# Mutating a minibinder against a Thioalkalivibrio anti-sigma-factor antagonist

The target is an anti-sigma-factor antagonist from Thioalkalivibrio, or possibly one domain of it.

Target sequence: MLEGATLRFSGPLTFATAPALMARGEELLPRLPPSAALDLSGATRVDSAGIALLVEFWRQRERAGARLVWTAVPEDLRPLLVLYRLEELLGPDPAV

Starting binder: PTPEQLRKVKRYARAFRRHFKENPIPHPLLVLIYILLMIIIERRGRGRRAEAALRIAKAVALHVLEHKLHEIKDEEIKEILREIVAL

Backbone model:
């Protein structure tokens, strides 16, 4: 669901849902402004396929010269971000 | 990463692509590693984000080798994981 500069996903981000979510992301990501947010507050479950999907969304925005910031990361997802050290890739990078 | 490391990363990415063609439902952590290798390649191995992507790829590869090795059947991929950890 696209709300201004924010793309929100609801429900499970898993192996079972990843193909549909990828297709939706391909439709919606290009419509976001150059600085946009991916709101994860509605994510009910995330497995490793979901994490790969989210990193791929981030990569596609970065390739287009745009930024995609993950917001409202569920507490259940945060240990996986630490385990894979993804915060080092996705965290704020002062462009100046 | 060094120019030598970047050449290896490019070779590993090609091997992952072959693996995915032969295995339509690949292990999700292999997909994640592949995406990280592509980030490194796209940035020409330069900058903080390319270096972060390399560190993350090594950490995920190590995690697979230590905890998920039984879920990986492809011997070429197992060797590549060991090589990634050693980068």
């Amino acid at each position: 669901m696209l709300e201004g500069a924010t793309l929100r996903f609801s429900g499970p981000l898993t192996f079972a849902t990843a193909p549909a979510l990828m297709a939706r992301g391909e439709e919606l990501l290009p419509r976001l402004p150059p600085s946009a947010a991916l709101d994860l507050s509605g994510a009910t479950r995330v497995d490793s396929a979901g994490i790969a999907l989210l990193v791929e969304f981030w990569r596609q925005r970065e390739r287009a010269g745009a930024r995609l910031v993950w917001t409202a990361v569920p507490e259940d997802l945060r240990p996986l971000l630490v385990l894979y050290r993804l915060e080092e890739l996705l965290g704020p990078d002062p462009a100046v | 990463p060094t120019p030598e490391q970047l050449r290896k990363v490019k070779r590993y990415a090609r091997a992952f692509r072959r693996h995915f063609k032969e295995n339509p439902i690949p292990h999700p952590l292999l997909v994640l590693i592949y995406i990280l290798l592509m980030i490194i390649i796209e940035r020409r191995g330069r900058g903080r984000r390319a270096e972060a992507a390399l560190r993350i790829a090594k950490a995920v590869a190590l995690h697979v080798l230590e905890h998920k090795l039984h879920e990986i059947k492809d011997e070429e991929i197992k060797e590549i994981l060991r090589e990634i950890v050693a980068l």

Nothing here comes from an experiment: the structures and all changes in binding are computed predictions.

## P to M at position 1

Each variant is compared with the template, the best design so far, which at first is the starting binder. What follows from mutating its first residue?

Result: Predicted affinity is higher, and the variant becomes the template. Neither P1 nor M1, at the binder's loop end, keeps a lasting hold on the target. Binder R48 gains a hydrogen bond to the backbone of target E88, but the contacts do not show why.

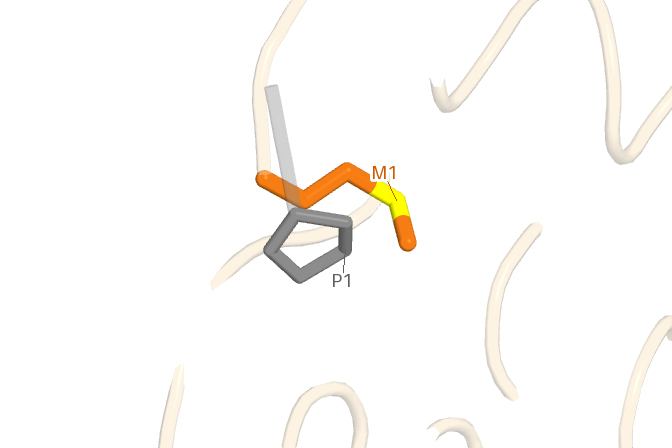
P to M at position 1, with the old side chain gray and the new one orange; target residues, blue in close-ups, are too distant to appear here. The close-ups each come from a single predicted structure, whose polar contacts are dashed; the text follows the consensus of the predictions, so the two can differ.

## P to H at position 28, L to F at 29, R to H at 55

How does the binder fare with three new aromatic rings?

Result: The calculation strongly disfavors them, so the template stays. In its helix 2, P28 rests against target F15, S48 and A49, and L29 against S48. In helix 3, R55 forms a salt bridge with target E88 while lying near the like-charged R85. The variant cannot be placed reliably. The rings may crowd the surface near target S48, but no single mutation can be blamed.

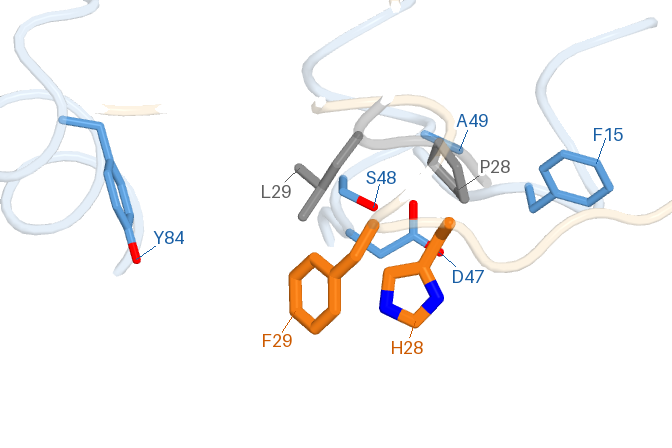
P to H at position 28 and L to F at 29, with target F15, D47, S48, A49 and Y84.

## R to K at position 43, R to L at 48, R to K at 49

What happens when three arginines are replaced together?

Result: The set is predicted to be helpful, and all three mutations enter the template. K43, in helix 2, preserves the salt bridge to target E62. K49, in helix 3, still lies against target W58 and L89 and hydrogen-bonds to the backbone of L89 and G91, but lacks the bridge to D93. L48 gives up the arginine's links to target E88, D93 and P94, and binder I39 loses touch with target L89. These losses leave the improvement unexplained.

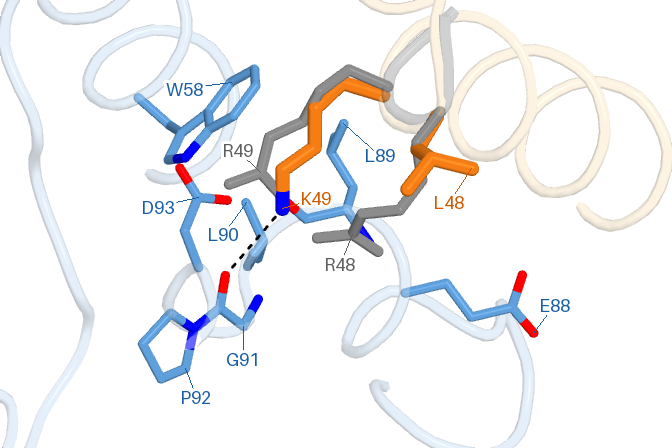
R to K at position 49 and R to L at 48, with target W58, E88, L89, L90, G91, P92 and D93.

## L to F at position 29, I to V at 35, E to S at 42

How do these mutations along helix 2 compare with the template?

Result: Predicted affinity is much lower, and they are dropped. Template L29 meets target S48 and Y84, I35 covers A52, V55 and E56, and E42 forms salt bridges with R59 and R63. The variant has no dependable bound structure. Serine cannot replace the charge of E42, a plausible cost, though the other mutations may contribute.

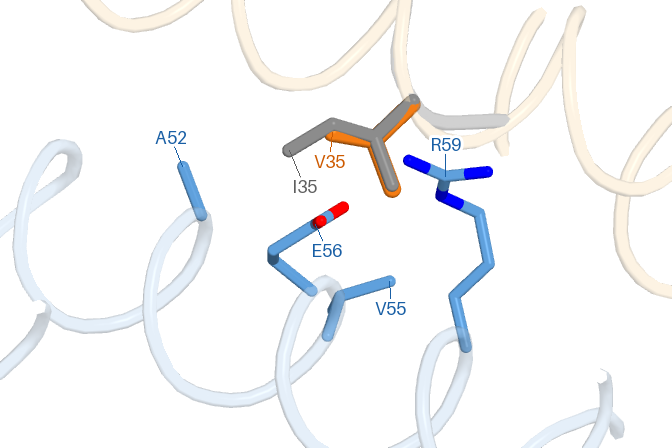
I to V at position 35, laid onto the template's pose, with target A52, V55, E56 and R59.

## K to L at position 43

What does a hydrophobic side chain do here?

Result: This mutation alone is predicted to be very harmful, so K43 stays. Lysine, like the original arginine, pairs with target E62. Leucine cannot, and the binding mode becomes uncertain. A positive charge therefore seems important at this point on helix 2.

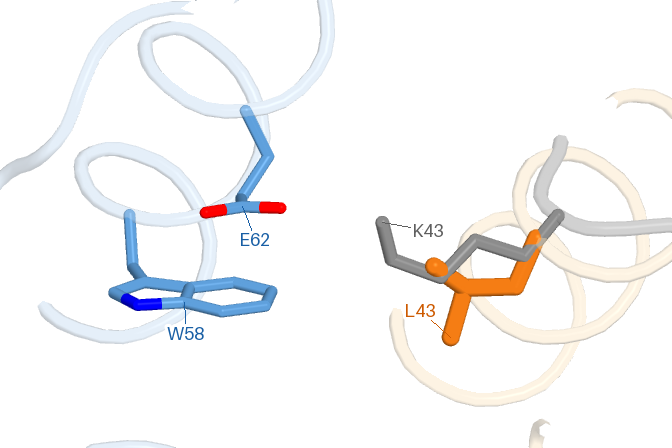
K to L at position 43, laid onto the template's pose, with target W58 and E62.

## A to L at position 52

What is the effect of a larger side chain at this helix 3 site?

Result: Leucine is disfavored by the calculation, and the template keeps alanine. Both touch target E88 and L89, so the extra bulk finds no new partner. Binder R55 also loses contact with target R85, although that removes a like-charge pairing too. Leucine may nudge the helix aside, but the contacts do not settle the cause.

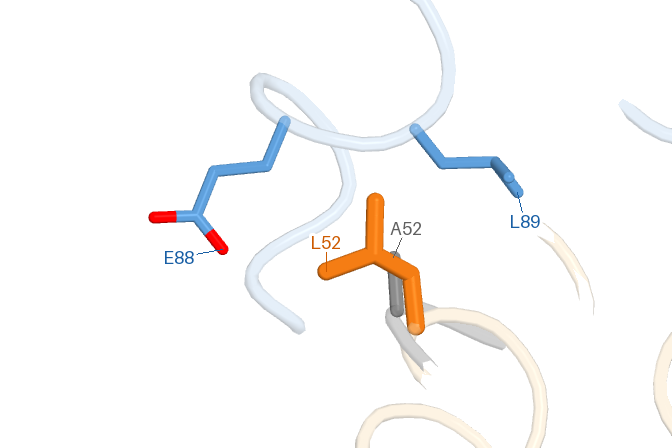
A to L at position 52, with target E88 and L89.

## L to R at position 48, I to A at 56

How does the design respond when one helix 3 residue reverts and another shrinks?

Result: Predicted affinity is much higher, and this variant becomes the template. R48 recovers its hydrogen bond to the backbone of target E88 and its salt bridge with D93. Where I56 pressed against target R85, L86 and L89, A56 only grazes Y84, R85 and L86. Binder I39 regains target L89, while K49 trades L89 for a salt bridge with E62. The restored charge may help, and alanine may let the helices settle better, but their shares cannot be separated.

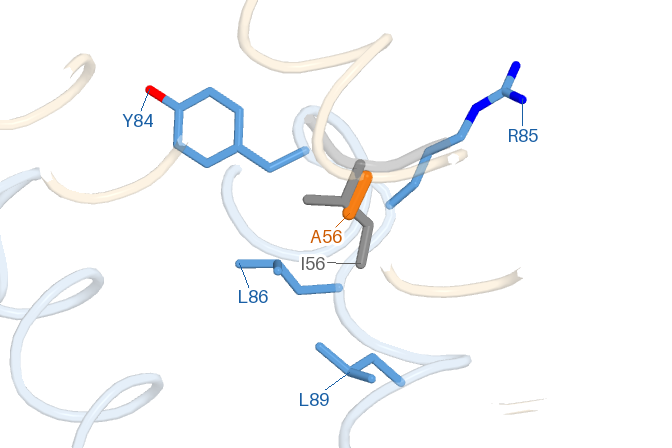
I to A at position 56, with target Y84, R85, L86 and L89.

## P to V at position 28, A to M at 53, R to W at 55

What comes of these three hydrophobic replacements?

Result: They are predicted to be very harmful and are not kept. In the template, P28 sits against target S48 and A49, A53 just brushes L89, and R55 pairs with E88. No trustworthy complex emerges for the variant. Tryptophan necessarily forfeits the salt bridge, but losing proline or enlarging position 53 could matter as much.

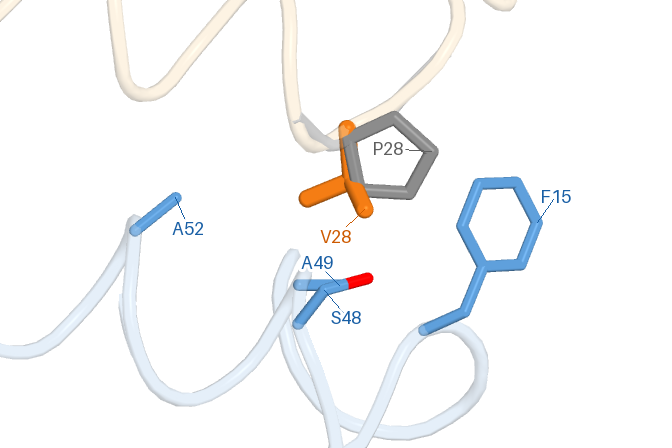
P to V at position 28, laid onto the template's pose, with target F15, S48, A49 and A52.

## L to N at position 32, I to E at 39, R to K at 55

How does the calculation treat two polar replacements and an exchange of basic residues?

Result: It strongly disfavors the combination, leaving the template unchanged. L32 lies against target A52, V55 and Y84, and I39 against W58, R59 and L89. The variant's placement is unreliable. Burying an amide and a carboxylate on these largely nonpolar patches is probably costlier than introducing K55, which keeps the charge that pairs with target E88.

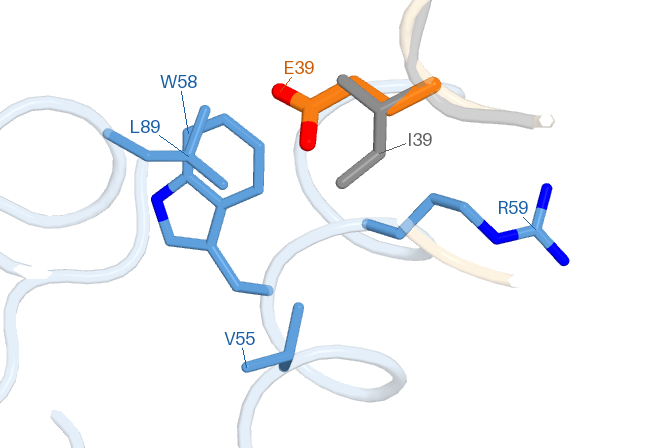
I to E at position 39, laid onto the template's pose, with target V55, W58, R59 and L89.

## I to T at position 35, A to S at 56, L to A at 69

What do two hydroxyl groups and a shortened leucine do?

Result: Together they are predicted to be harmless, but bring no clear gain, so the template stands. T35 keeps the isoleucine's contacts with target V55, E56 and R59 while losing A52. S56 adds a hydrogen bond to the backbone of target Y84, and binder P28 picks up target F15. Position 69, in helix 3, stays off the interface with either residue. Small gains and losses may cancel.

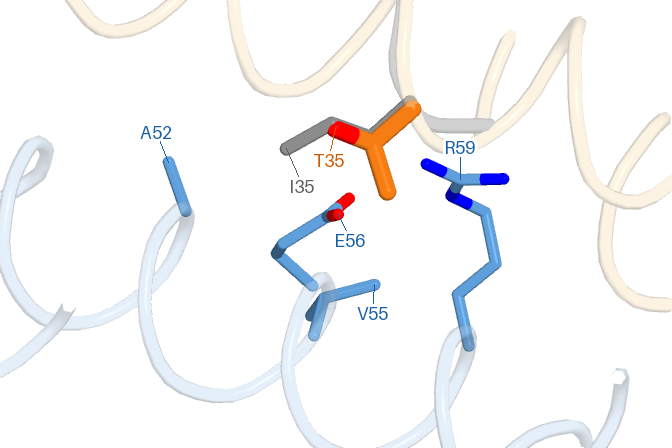
I to T at position 35, with target A52, V55, E56 and R59.

## I to N at position 35, E to A at 42, R to N at 48

How does the binder fare with these three neutral replacements?

Result: Predicted affinity is far lower, and the mutations are discarded. N35 hydrogen-bonds to target E56 and R59 but leaves A52 and V55. A42 loses the salt bridges to target R59 and R63, and N48 loses the links to E88 and D93. Binder K49 swaps its bridge to target E62 for a hydrogen bond to the L89 backbone. The new hydrogen bonds apparently cannot repay so much lost charge pairing and nonpolar contact.

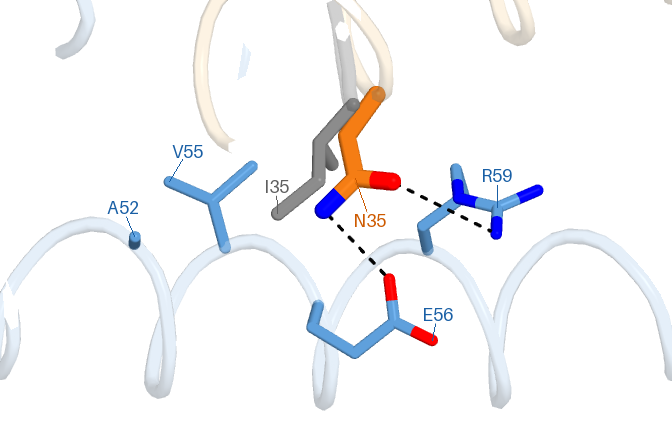
I to N at position 35, with target A52, V55, E56 and R59.

## P to V at position 28, A to I at 56

What happens with branched side chains at both sites?

Result: The calculation strongly disfavors the pair, and the template is retained. P28 had rested on target S48 and A49, with A56 lightly meeting Y84, R85 and L86; now the binder's position is in doubt. Earlier templates bound in the model with I56, which casts suspicion on valine, but reverting position 56 may also undo a gain.

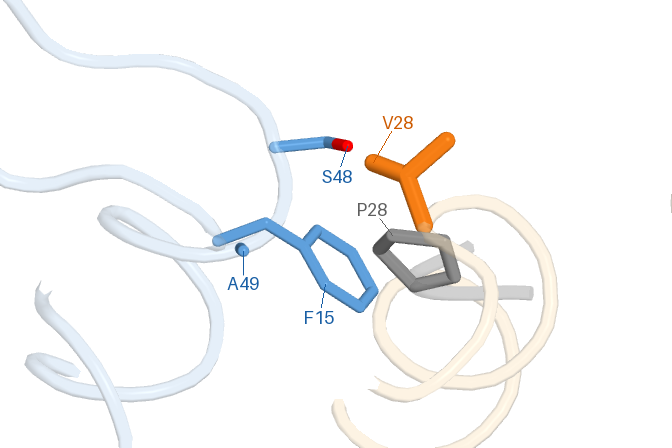
P to V at position 28, with target F15, S48 and A49.

## L to Q at position 32

What does an amide do here on its own?

Result: Glutamine is predicted to be very harmful, so L32 remains. Leucine reaches from helix 2 to target A52, V55 and Y84, whereas the variant yields no convincing complex. Glutamine is broadly similar in size, which points to polarity as the problem.

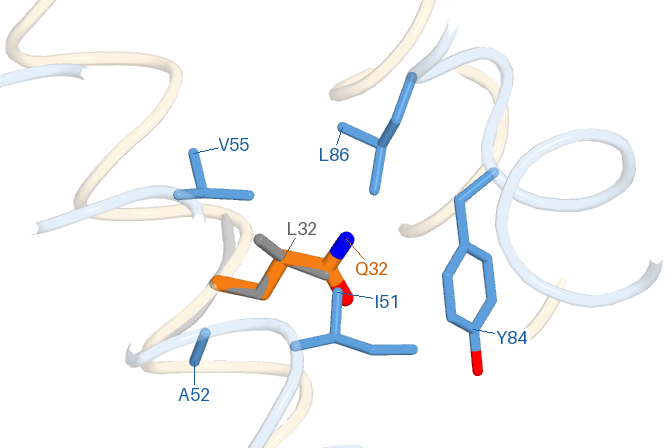
L to Q at position 32, laid onto the template's pose, with target I51, A52, V55, Y84 and L86.

## L to S at position 32

How does a smaller polar residue compare?

Result: Predicted affinity again falls far below that of the template, which stays. Serine is too short to cover target A52, V55 and Y84 as leucine does, and no reliable arrangement is found. With the asparagine and glutamine variants, this suggests that the patch needs a hydrophobic partner.

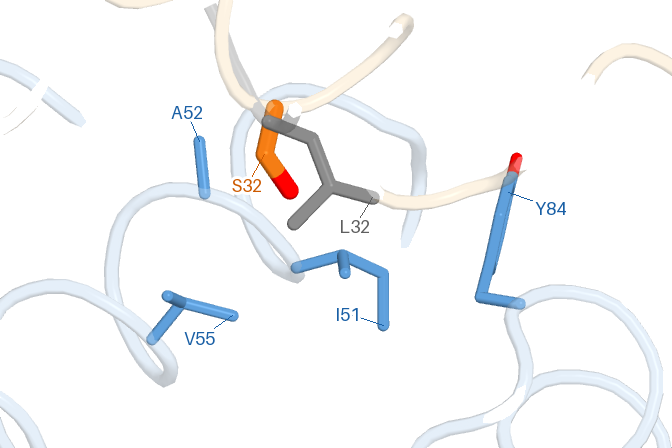
L to S at position 32, with target I51, A52, V55 and Y84.

## V to L at position 31, L to K at 36

What follows from lengthening these two helix 2 side chains?

Result: The pair is strongly disfavored by the calculation and is set aside. Template V31 only skims target A52, and L36 skims V55, L86 and L89, yet the variant cannot be positioned with confidence. Lysine may bring charge into a nonpolar region, or L31 may crowd its neighbors.

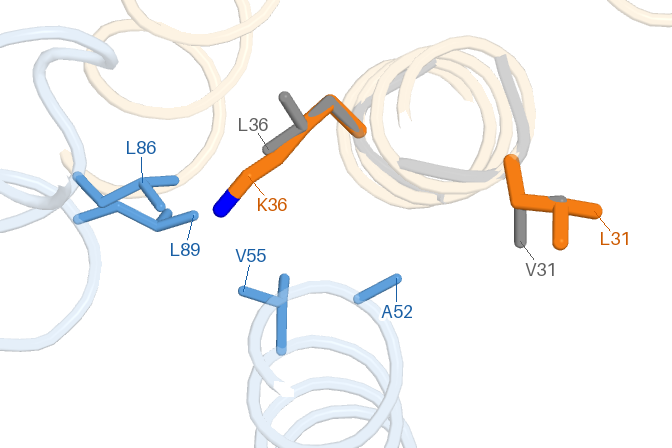
L to K at position 36 and V to L at 31, laid onto the template's pose, with target A52, V55, L86 and L89.

## M to I at position 38

What is the effect of exchanging a flexible side chain for a branched one?

Result: Predicted affinity is essentially unchanged, and the template keeps M38. Both residues lean from helix 2 against target R59, so either nonpolar shape seems adequate.

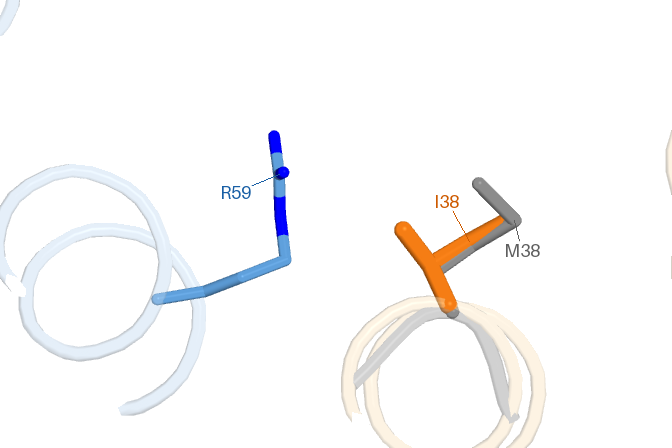
M to I at position 38, with target R59.

## The final design and what the target wants

The best design is the template formed by L to R at position 48 and I to A at 56. It differs from the start by M1, K43, K49 and A56, has much higher predicted affinity, and its interface is modelled with confidence.

Final binder: MTPEQLRKVKRYARAFRRHFKENPIPHPLLVLIYILLMIIIEKRGRGRKAEAALRAAKAVALHVLEHKLHEIKDEEIKEILREIVAL

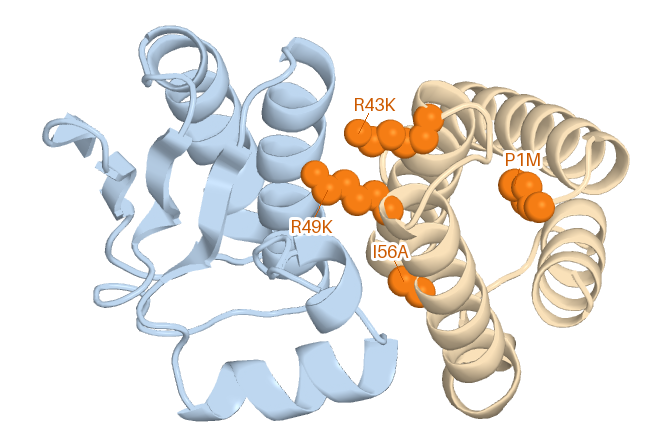
The final complex, with the target pale blue, the binder pale orange and side chains that differ from the start as orange spheres.

The predictions favor a hydrophobic face on helix 2. Binder L32, against target A52, V55 and Y84, has the clearest support. P28, L29, I35 and I39 extend that face, though they were mutated only in combinations. Binder I25 covers target F15, while A59, V60 and H63 gather around target Y84.

Around this face, the predictions favor complementary charges, most clearly a positive residue at binder position 43 for target E62. The best design also pairs binder K49 with E62, E42 with R59 and R63, R48 with D93, and R55 with E88. Small residues appear to suit binder positions 52 and 56, while position 38 accepts methionine or isoleucine.

The mutations to avoid, by these predictions, are polar residues at binder position 32, loss of charge at 43 and leucine at 52. Replacing P28 or E42, or introducing F29 or K36, also looks risky, although that evidence comes only from combined mutations.